Shaping a minibinder against the gliding motility lipoprotein GldH

The starting design was a 63-residue minibinder, an opening loop followed by two helices, and it had no reliable predicted placement on its target, the gliding motility lipoprotein GldH from Sphingobacteriaceae.

Target sequence: MGIKWTTLLGIFLMTSGALSCTDTAVLDQNVAITDRAWRYEDQPQLTAHITDITRPYNIYLNLRHTPGYKYSNVFILLHQRLPNGRDTTERFELELAEPDGRWLGRSTGSVYTHQQLIKEAIRLPDTGNYVFTLEQNMRENPLLEITDVGIRIEPAE

Starting binder: MKKYDGYSSRVLENGEVSEEELEELVAEYEELIRENAGSRDARRYRRWYEGFKSELERRRRKR

Co-folded model of the target and the binder:
Amino acid sequence: MGIKWTTLLGIFLMTSGALSCTDTAVLDQNVAITDRAWRYEDQPQLTAHITDITRPYNIYLNLRHTPGYKYSNVFILLHQRLPNGRDTTERFELELAEPDGRWLGRSTGSVYTHQQLIKEAIRLPDTGNYVFTLEQNMRENPLLEITDVGIRIEPAE
Amino acid sequence: MKKYDGYSSRVLENGEVSEEELEELVAEYEELIRENAGSRDARRYRRWYEGFKSELERRRRKR
């Protein structure tokens, strides 16, 4: 009986070490696209609450799509409202596949998942709420086979 | 706000991108390659450029 307890203690120590490896993101959220049909007027909104402006941040666009997505790219407008009320808009092109059609995203179940860096090591000007709004910027409307879109923000270091 | 066309190898093969649009894509990606020489993005842009150019040449041989 006593010798077997050392195995349980070892398992406990390993699980404790695993708990110290946590995600540092201040935002990592996705919004589902109704019927996998992303319309111009469907503009998901995500809010990051920033409490530490002494460090740089990385910002990613998240996108999930089915294997039926027609194109190898997507253009997305990122609207951002800063805590001081200023609005900005930027356009990003995400590459989703190689020219031969091979998807670049991670295959999980029935979808491909992309998390692509769009801003690297940027300084945020103020603490408070940053509101991000995502708008599809393709000539096709609705843009079919997009299942989810979102934002990830994490400290750069 | 300007809207953009999508592209893929299937779209190119099916002729859903006009010859004029292909010429514009070739020129755009040629400039992107030049502007991003030495970066990781240049390799991706070159792969797309070669695909567009190959399709444009394929169409011209069949005329």

Every structure and outcome here came from computation, with nothing measured at the bench. Each mutant was made from the best binder so far, the incumbent, and compared with it.

The first mutant modeled Y to S at position 7, which appeared to impair binding. This removed an aromatic ring from the binder's loop, but neither version settled convincingly on the target, so contacts could not explain the loss.

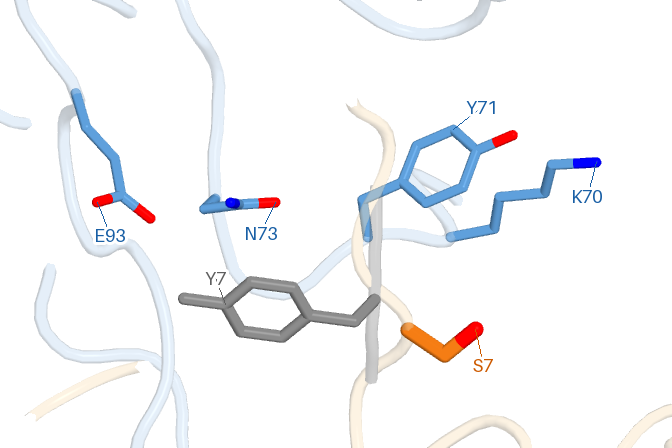
Y to S at position 7, with the old side chain gray, the new one orange, and target K70, Y71, N73 and E93 blue. Only one of the repeated predictions is pictured each time, with dashes for its possible hydrogen bonds; the description keeps to bonds found in a majority of the models.

A binder with S to A at position 9 and W to K at position 48 was a far stronger predicted hit and became the incumbent. A definite pose emerged: the loop backbone at A9 hydrogen-bonded to target S72, while K48 in the second helix formed salt bridges with target E93 and E95. Lysine plausibly suited that acidic patch, but neither replacement was tested alone.

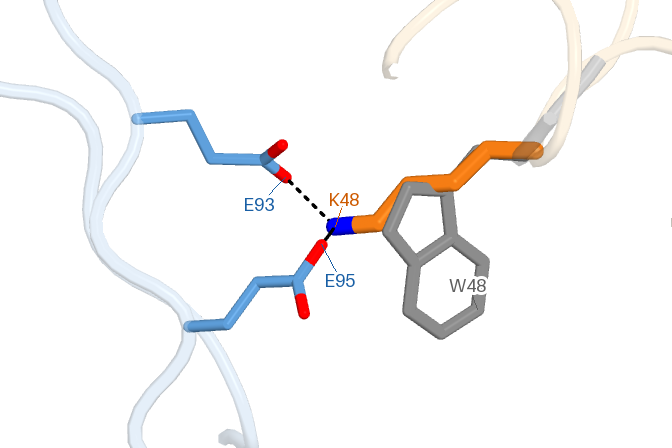
W to K at position 48 beside target E93 and E95, with the old binder laid onto the new pose.

Taking on K to Y at position 2 and L to R at position 32 brought a large predicted loss of binding. The loop backbone at K2 had bonded to target N137, and L32 in the first helix had rested against target F75. The mutant lacked a dependable pose; a charge beside that greasy ring may have contributed.

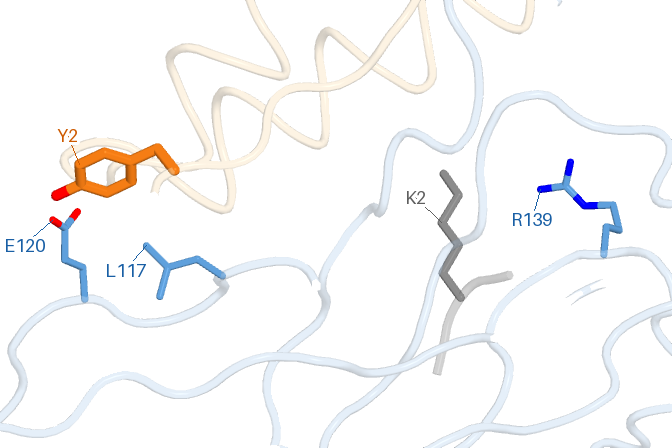
K to Y at position 2, overlaid on the earlier pose, with target L117, E120 and R139.

Against the incumbent, Y to F at position 29 ranked far lower for predicted binding. In the first helix, Y29 had hydrogen-bonded to target N73 and E93. Phenylalanine only grazed target F75 and E93, and the pose shifted, suggesting that the hydroxyl had anchored the helix.

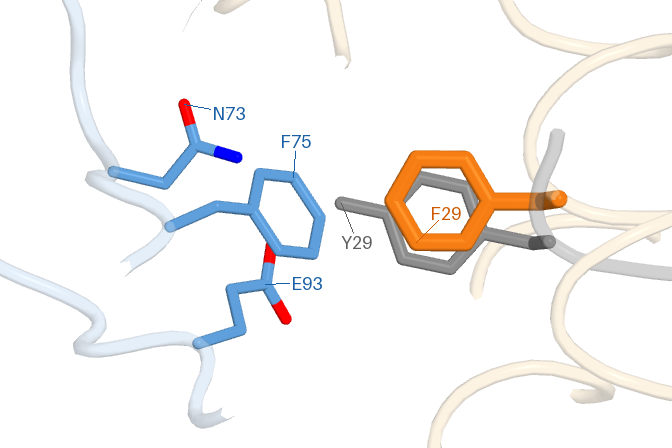
Y to F at position 29, with target N73, F75 and E93.

Modeling R to Y at position 44 appeared to impair binding severely. In the second helix, R44 had formed salt bridges with target E93 and E95. Neutral tyrosine could not supply that charge, probably explaining why the placement became uncertain.

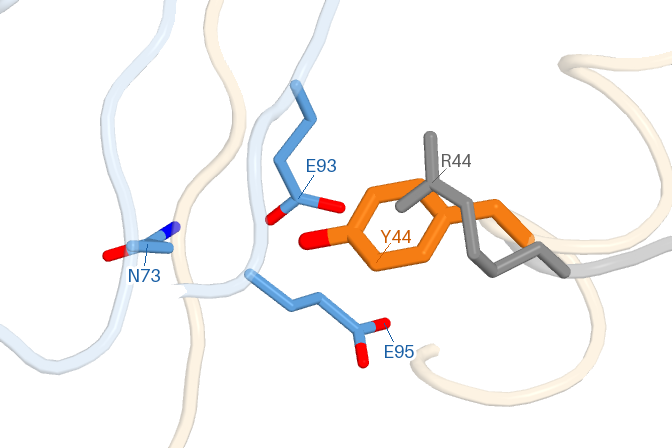
R to Y at position 44, overlaid on the earlier pose, with target N73, E93 and E95.

The mutant with M to T at position 1 and K to Y at position 48 was a far weaker predicted hit. At the loop's tip, M1 had packed against target L77, while K48 had paired with target E93 and E95. No clear pose survived, and either replacement could have been responsible.

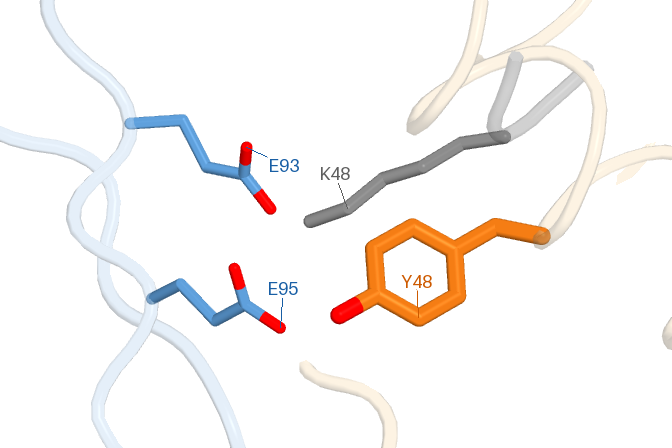
K to Y at position 48, with target E93 and E95.

Adopting Y to L at position 4 improved predicted binding, and this mutant became the incumbent. Like tyrosine, the loop's leucine packed against target F75 and R91 and paired its backbone with those of target N137 and R139. Binder M1 and K2 gained contacts with target R91, and binder R44 with target E95, so the smaller side chain perhaps allowed closer seating.

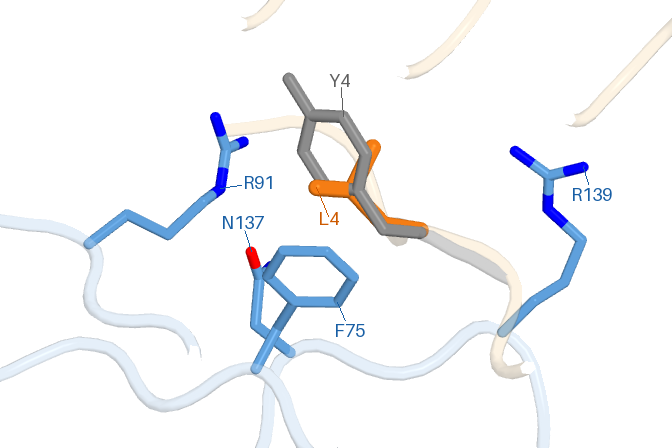
Y to L at position 4, with target F75, R91, N137 and R139.

Benchmarked against that incumbent, Y to R at position 7 ranked far lower for predicted binding. Arginine kept the loop's backbone bonds to target S72 and N73 and added salt bridges to target E93 and E95. However, binder Y29 lost its bond to target N73, and binder A9 switched from target S72 to K70. Such rearrangements may have outweighed the new charge pairing.

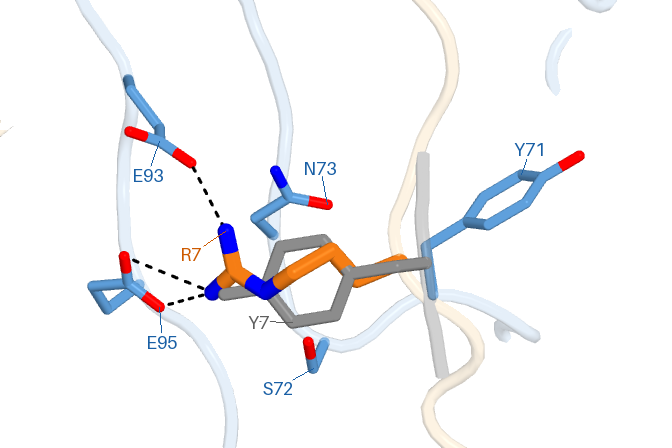
Y to R at position 7, with target S72, N73, E93 and E95.

Modeled alone, K to F at position 2 appeared to weaken binding greatly. K2 had bonded to target R91 and N137 through its backbone, which phenylalanine could also offer, so those contacts did not explain why the mutant lost a reliable pose.

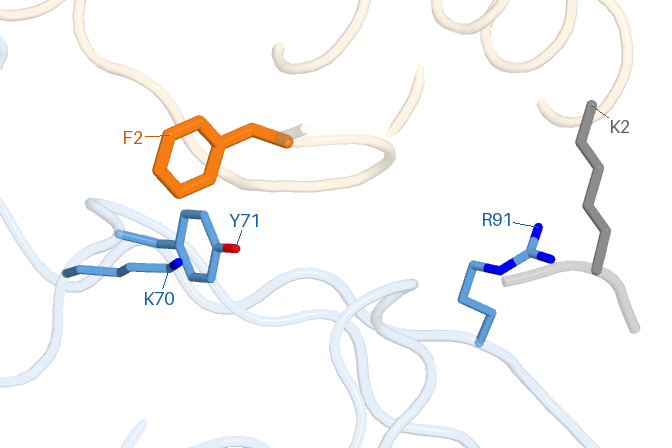
K to F at position 2, overlaid on the earlier pose, with target K70, Y71 and R91.

A binder with Y to F at position 7 was a weaker predicted hit. The packing and backbone bonds with target S72 and N73 persisted. The hydroxyl seemed to matter, although the contacts did not show why.

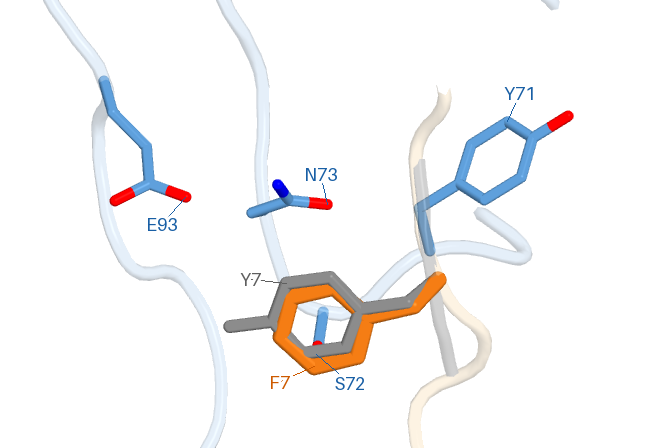
Y to F at position 7, with target Y71, S72, N73 and E93.

Introducing G to F at position 6 caused a large loss of computed binding. This loop glycine had only brushed target Y71, N73 and M138, yet the mutant could not be placed with confidence. The loop may have needed glycine's small size or backbone freedom.

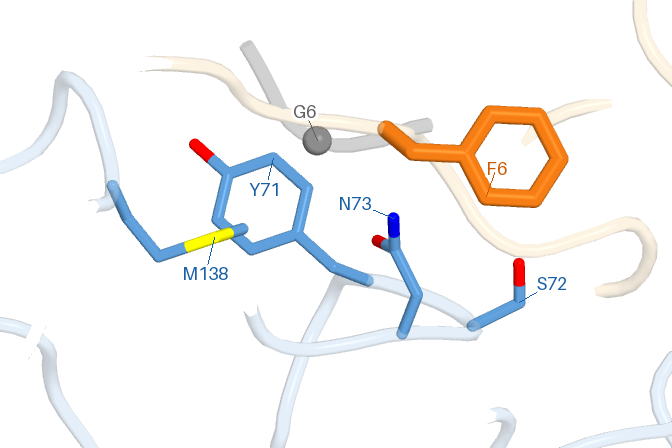
G to F at position 6, with target Y71, S72, N73 and M138.

Compared with the incumbent, D to S at position 5 ranked higher for predicted binding and was carried forward. The loop residue traded a salt bridge with target R139 for a hydrogen bond, while E24 and E28 in the binder's first helix gained salt bridges to that arginine. Removing aspartate perhaps freed it for the helix, outweighing the lost bonds from binder K3 to target R139 and binder R44 to target E95.

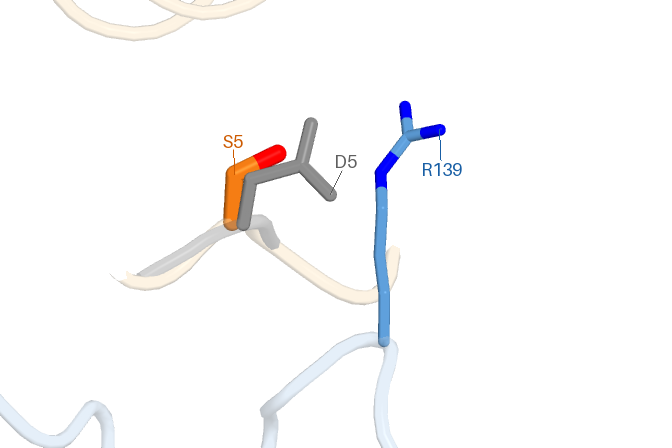
D to S at position 5, with target R139.

Modeling K to R at position 3 left binding apparently unaffected, and the incumbent stayed. Both loop side chains lay against target Y40, N137 and R139. Arginine also reached target M138 and formed a salt bridge with target E135, without evident benefit.

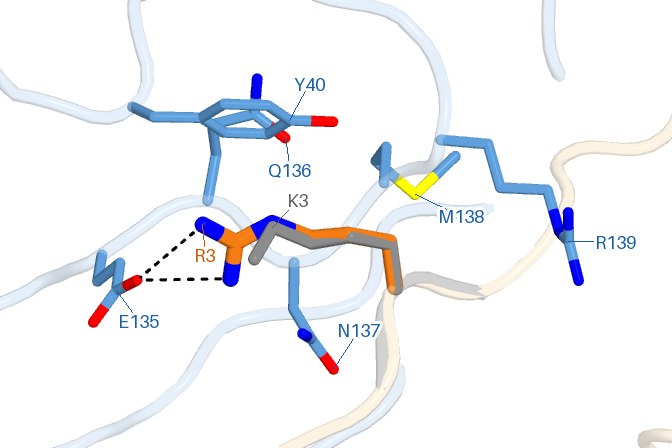
K to R at position 3, with target Y40, E135, N137, M138 and R139.

The mutant with K to F at position 2 and Y to A at position 45 was a far weaker predicted hit. F2 kept the backbone bonds to target R91 and N137, but alanine in the second helix gave up tyrosine's packing against target E93. Binder S5 and R44 also lost their bonds to target R139 and E93, respectively. Since F2 had already fared badly alone, the cost of A45 remained unclear.

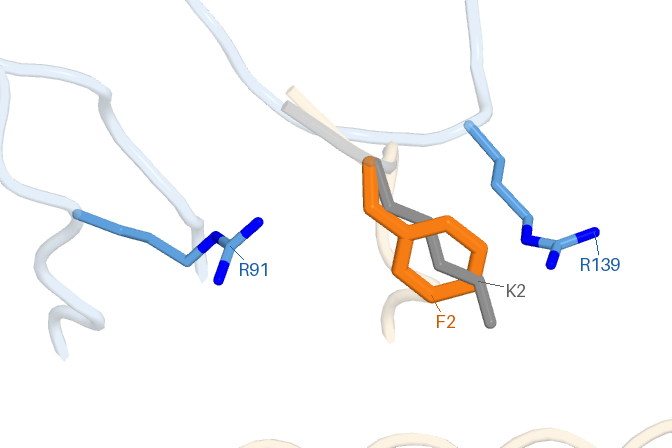
K to F at position 2, with target R91 and R139.

Taking on M to F at position 1 produced essentially no change in predicted binding, so methionine stayed. The ring kept the packing against target L77 and R91 and extended it to T89, while binder E24 lost its salt bridge to target R139. Either hydrophobic side chain seemed adequate.

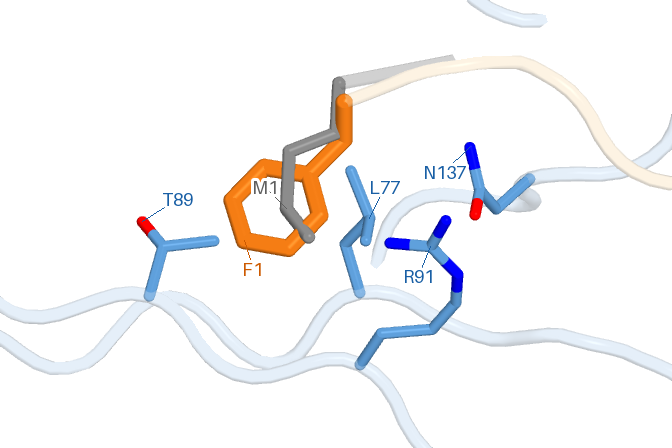
M to F at position 1, with target L77, T89, R91 and N137.

Against the incumbent, E to W at position 28 with Y to L at position 29 ranked far lower for predicted binding. The first helix lost both a charge that had paired with target R139 and the hydroxyl that had bonded to target N73 and E93, and no trustworthy pose remained. This fit the earlier result at position 29 without isolating either replacement.

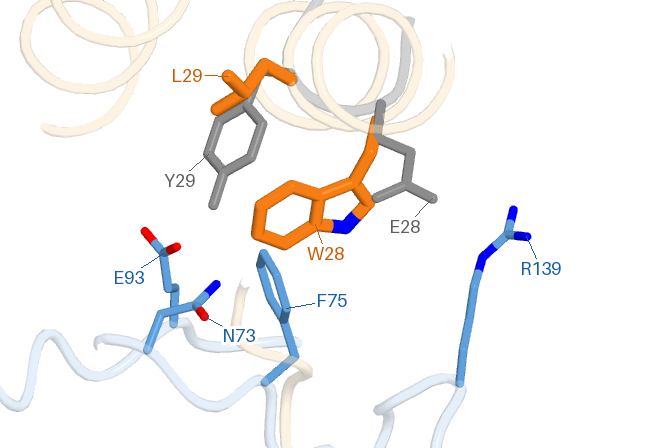
E to W at position 28 and Y to L at position 29, overlaid on the earlier pose, with target N73, F75, E93 and R139.

Modeled together, Y to N at position 7 and L to W at position 32 appeared to impair binding severely. Y7 had lain against target S72 and N73, and L32 against target F75, but the mutant had no settled placement. The missing tyrosine, the added bulk, or both could have been the cause.

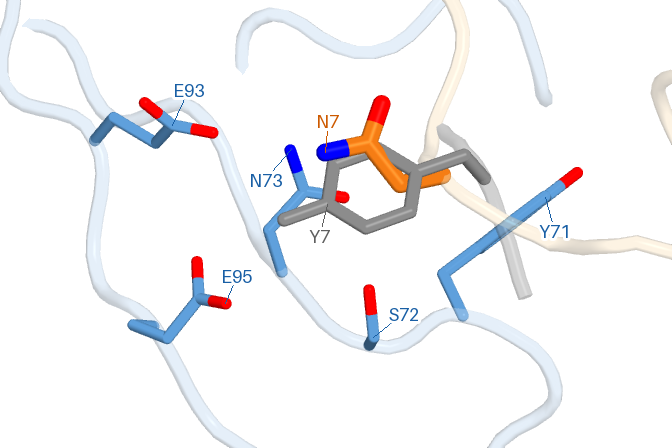
Y to N at position 7, with target Y71, S72, N73, E93 and E95.

The best design overall carried Y to L at position 4, D to S at position 5, S to A at position 9 and W to K at position 48. It ranked far above the start for predicted binding, with a confidently modeled interface.

Final binder: MKKLSGYSARVLENGEVSEEELEELVAEYEELIRENAGSRDARRYRRKYEGFKSELERRRRKR

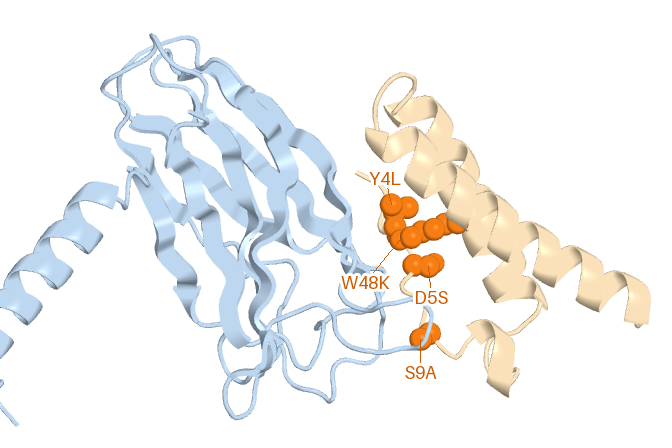
The final complex, with the target pale blue, the binder pale orange, and side chains differing from the start as orange spheres.

The predictions favored a binder whose opening loop offered backbone hydrogen bonds to target S72, N73, R91, N137 and R139. That loop did best with methionine or phenylalanine at position 1, lysine at 2, lysine or arginine at 3, leucine at 4, serine at 5, glycine at 6 and tyrosine at 7. Alanine at 9 was kept, though its own contribution was unknown.

On the helices, the favored design set binder E24 and E28 against target R139, the hydroxyl of binder Y29 against target N73 and E93, binder L32 on target F75, and binder E35 beside target R91. Positive side chains at 44 and 48 met the target's acidic E93 and E95, with binder Y45 packed alongside. The predictions argued against aromatics at 2, 6 and 44 and against replacing the tyrosines at 7 and 29, even with phenylalanine. Large side chains replacing L32, and tyrosine at 48, also fared poorly, though they were tried only in combination. An added salt bridge was no guarantee of better predicted binding.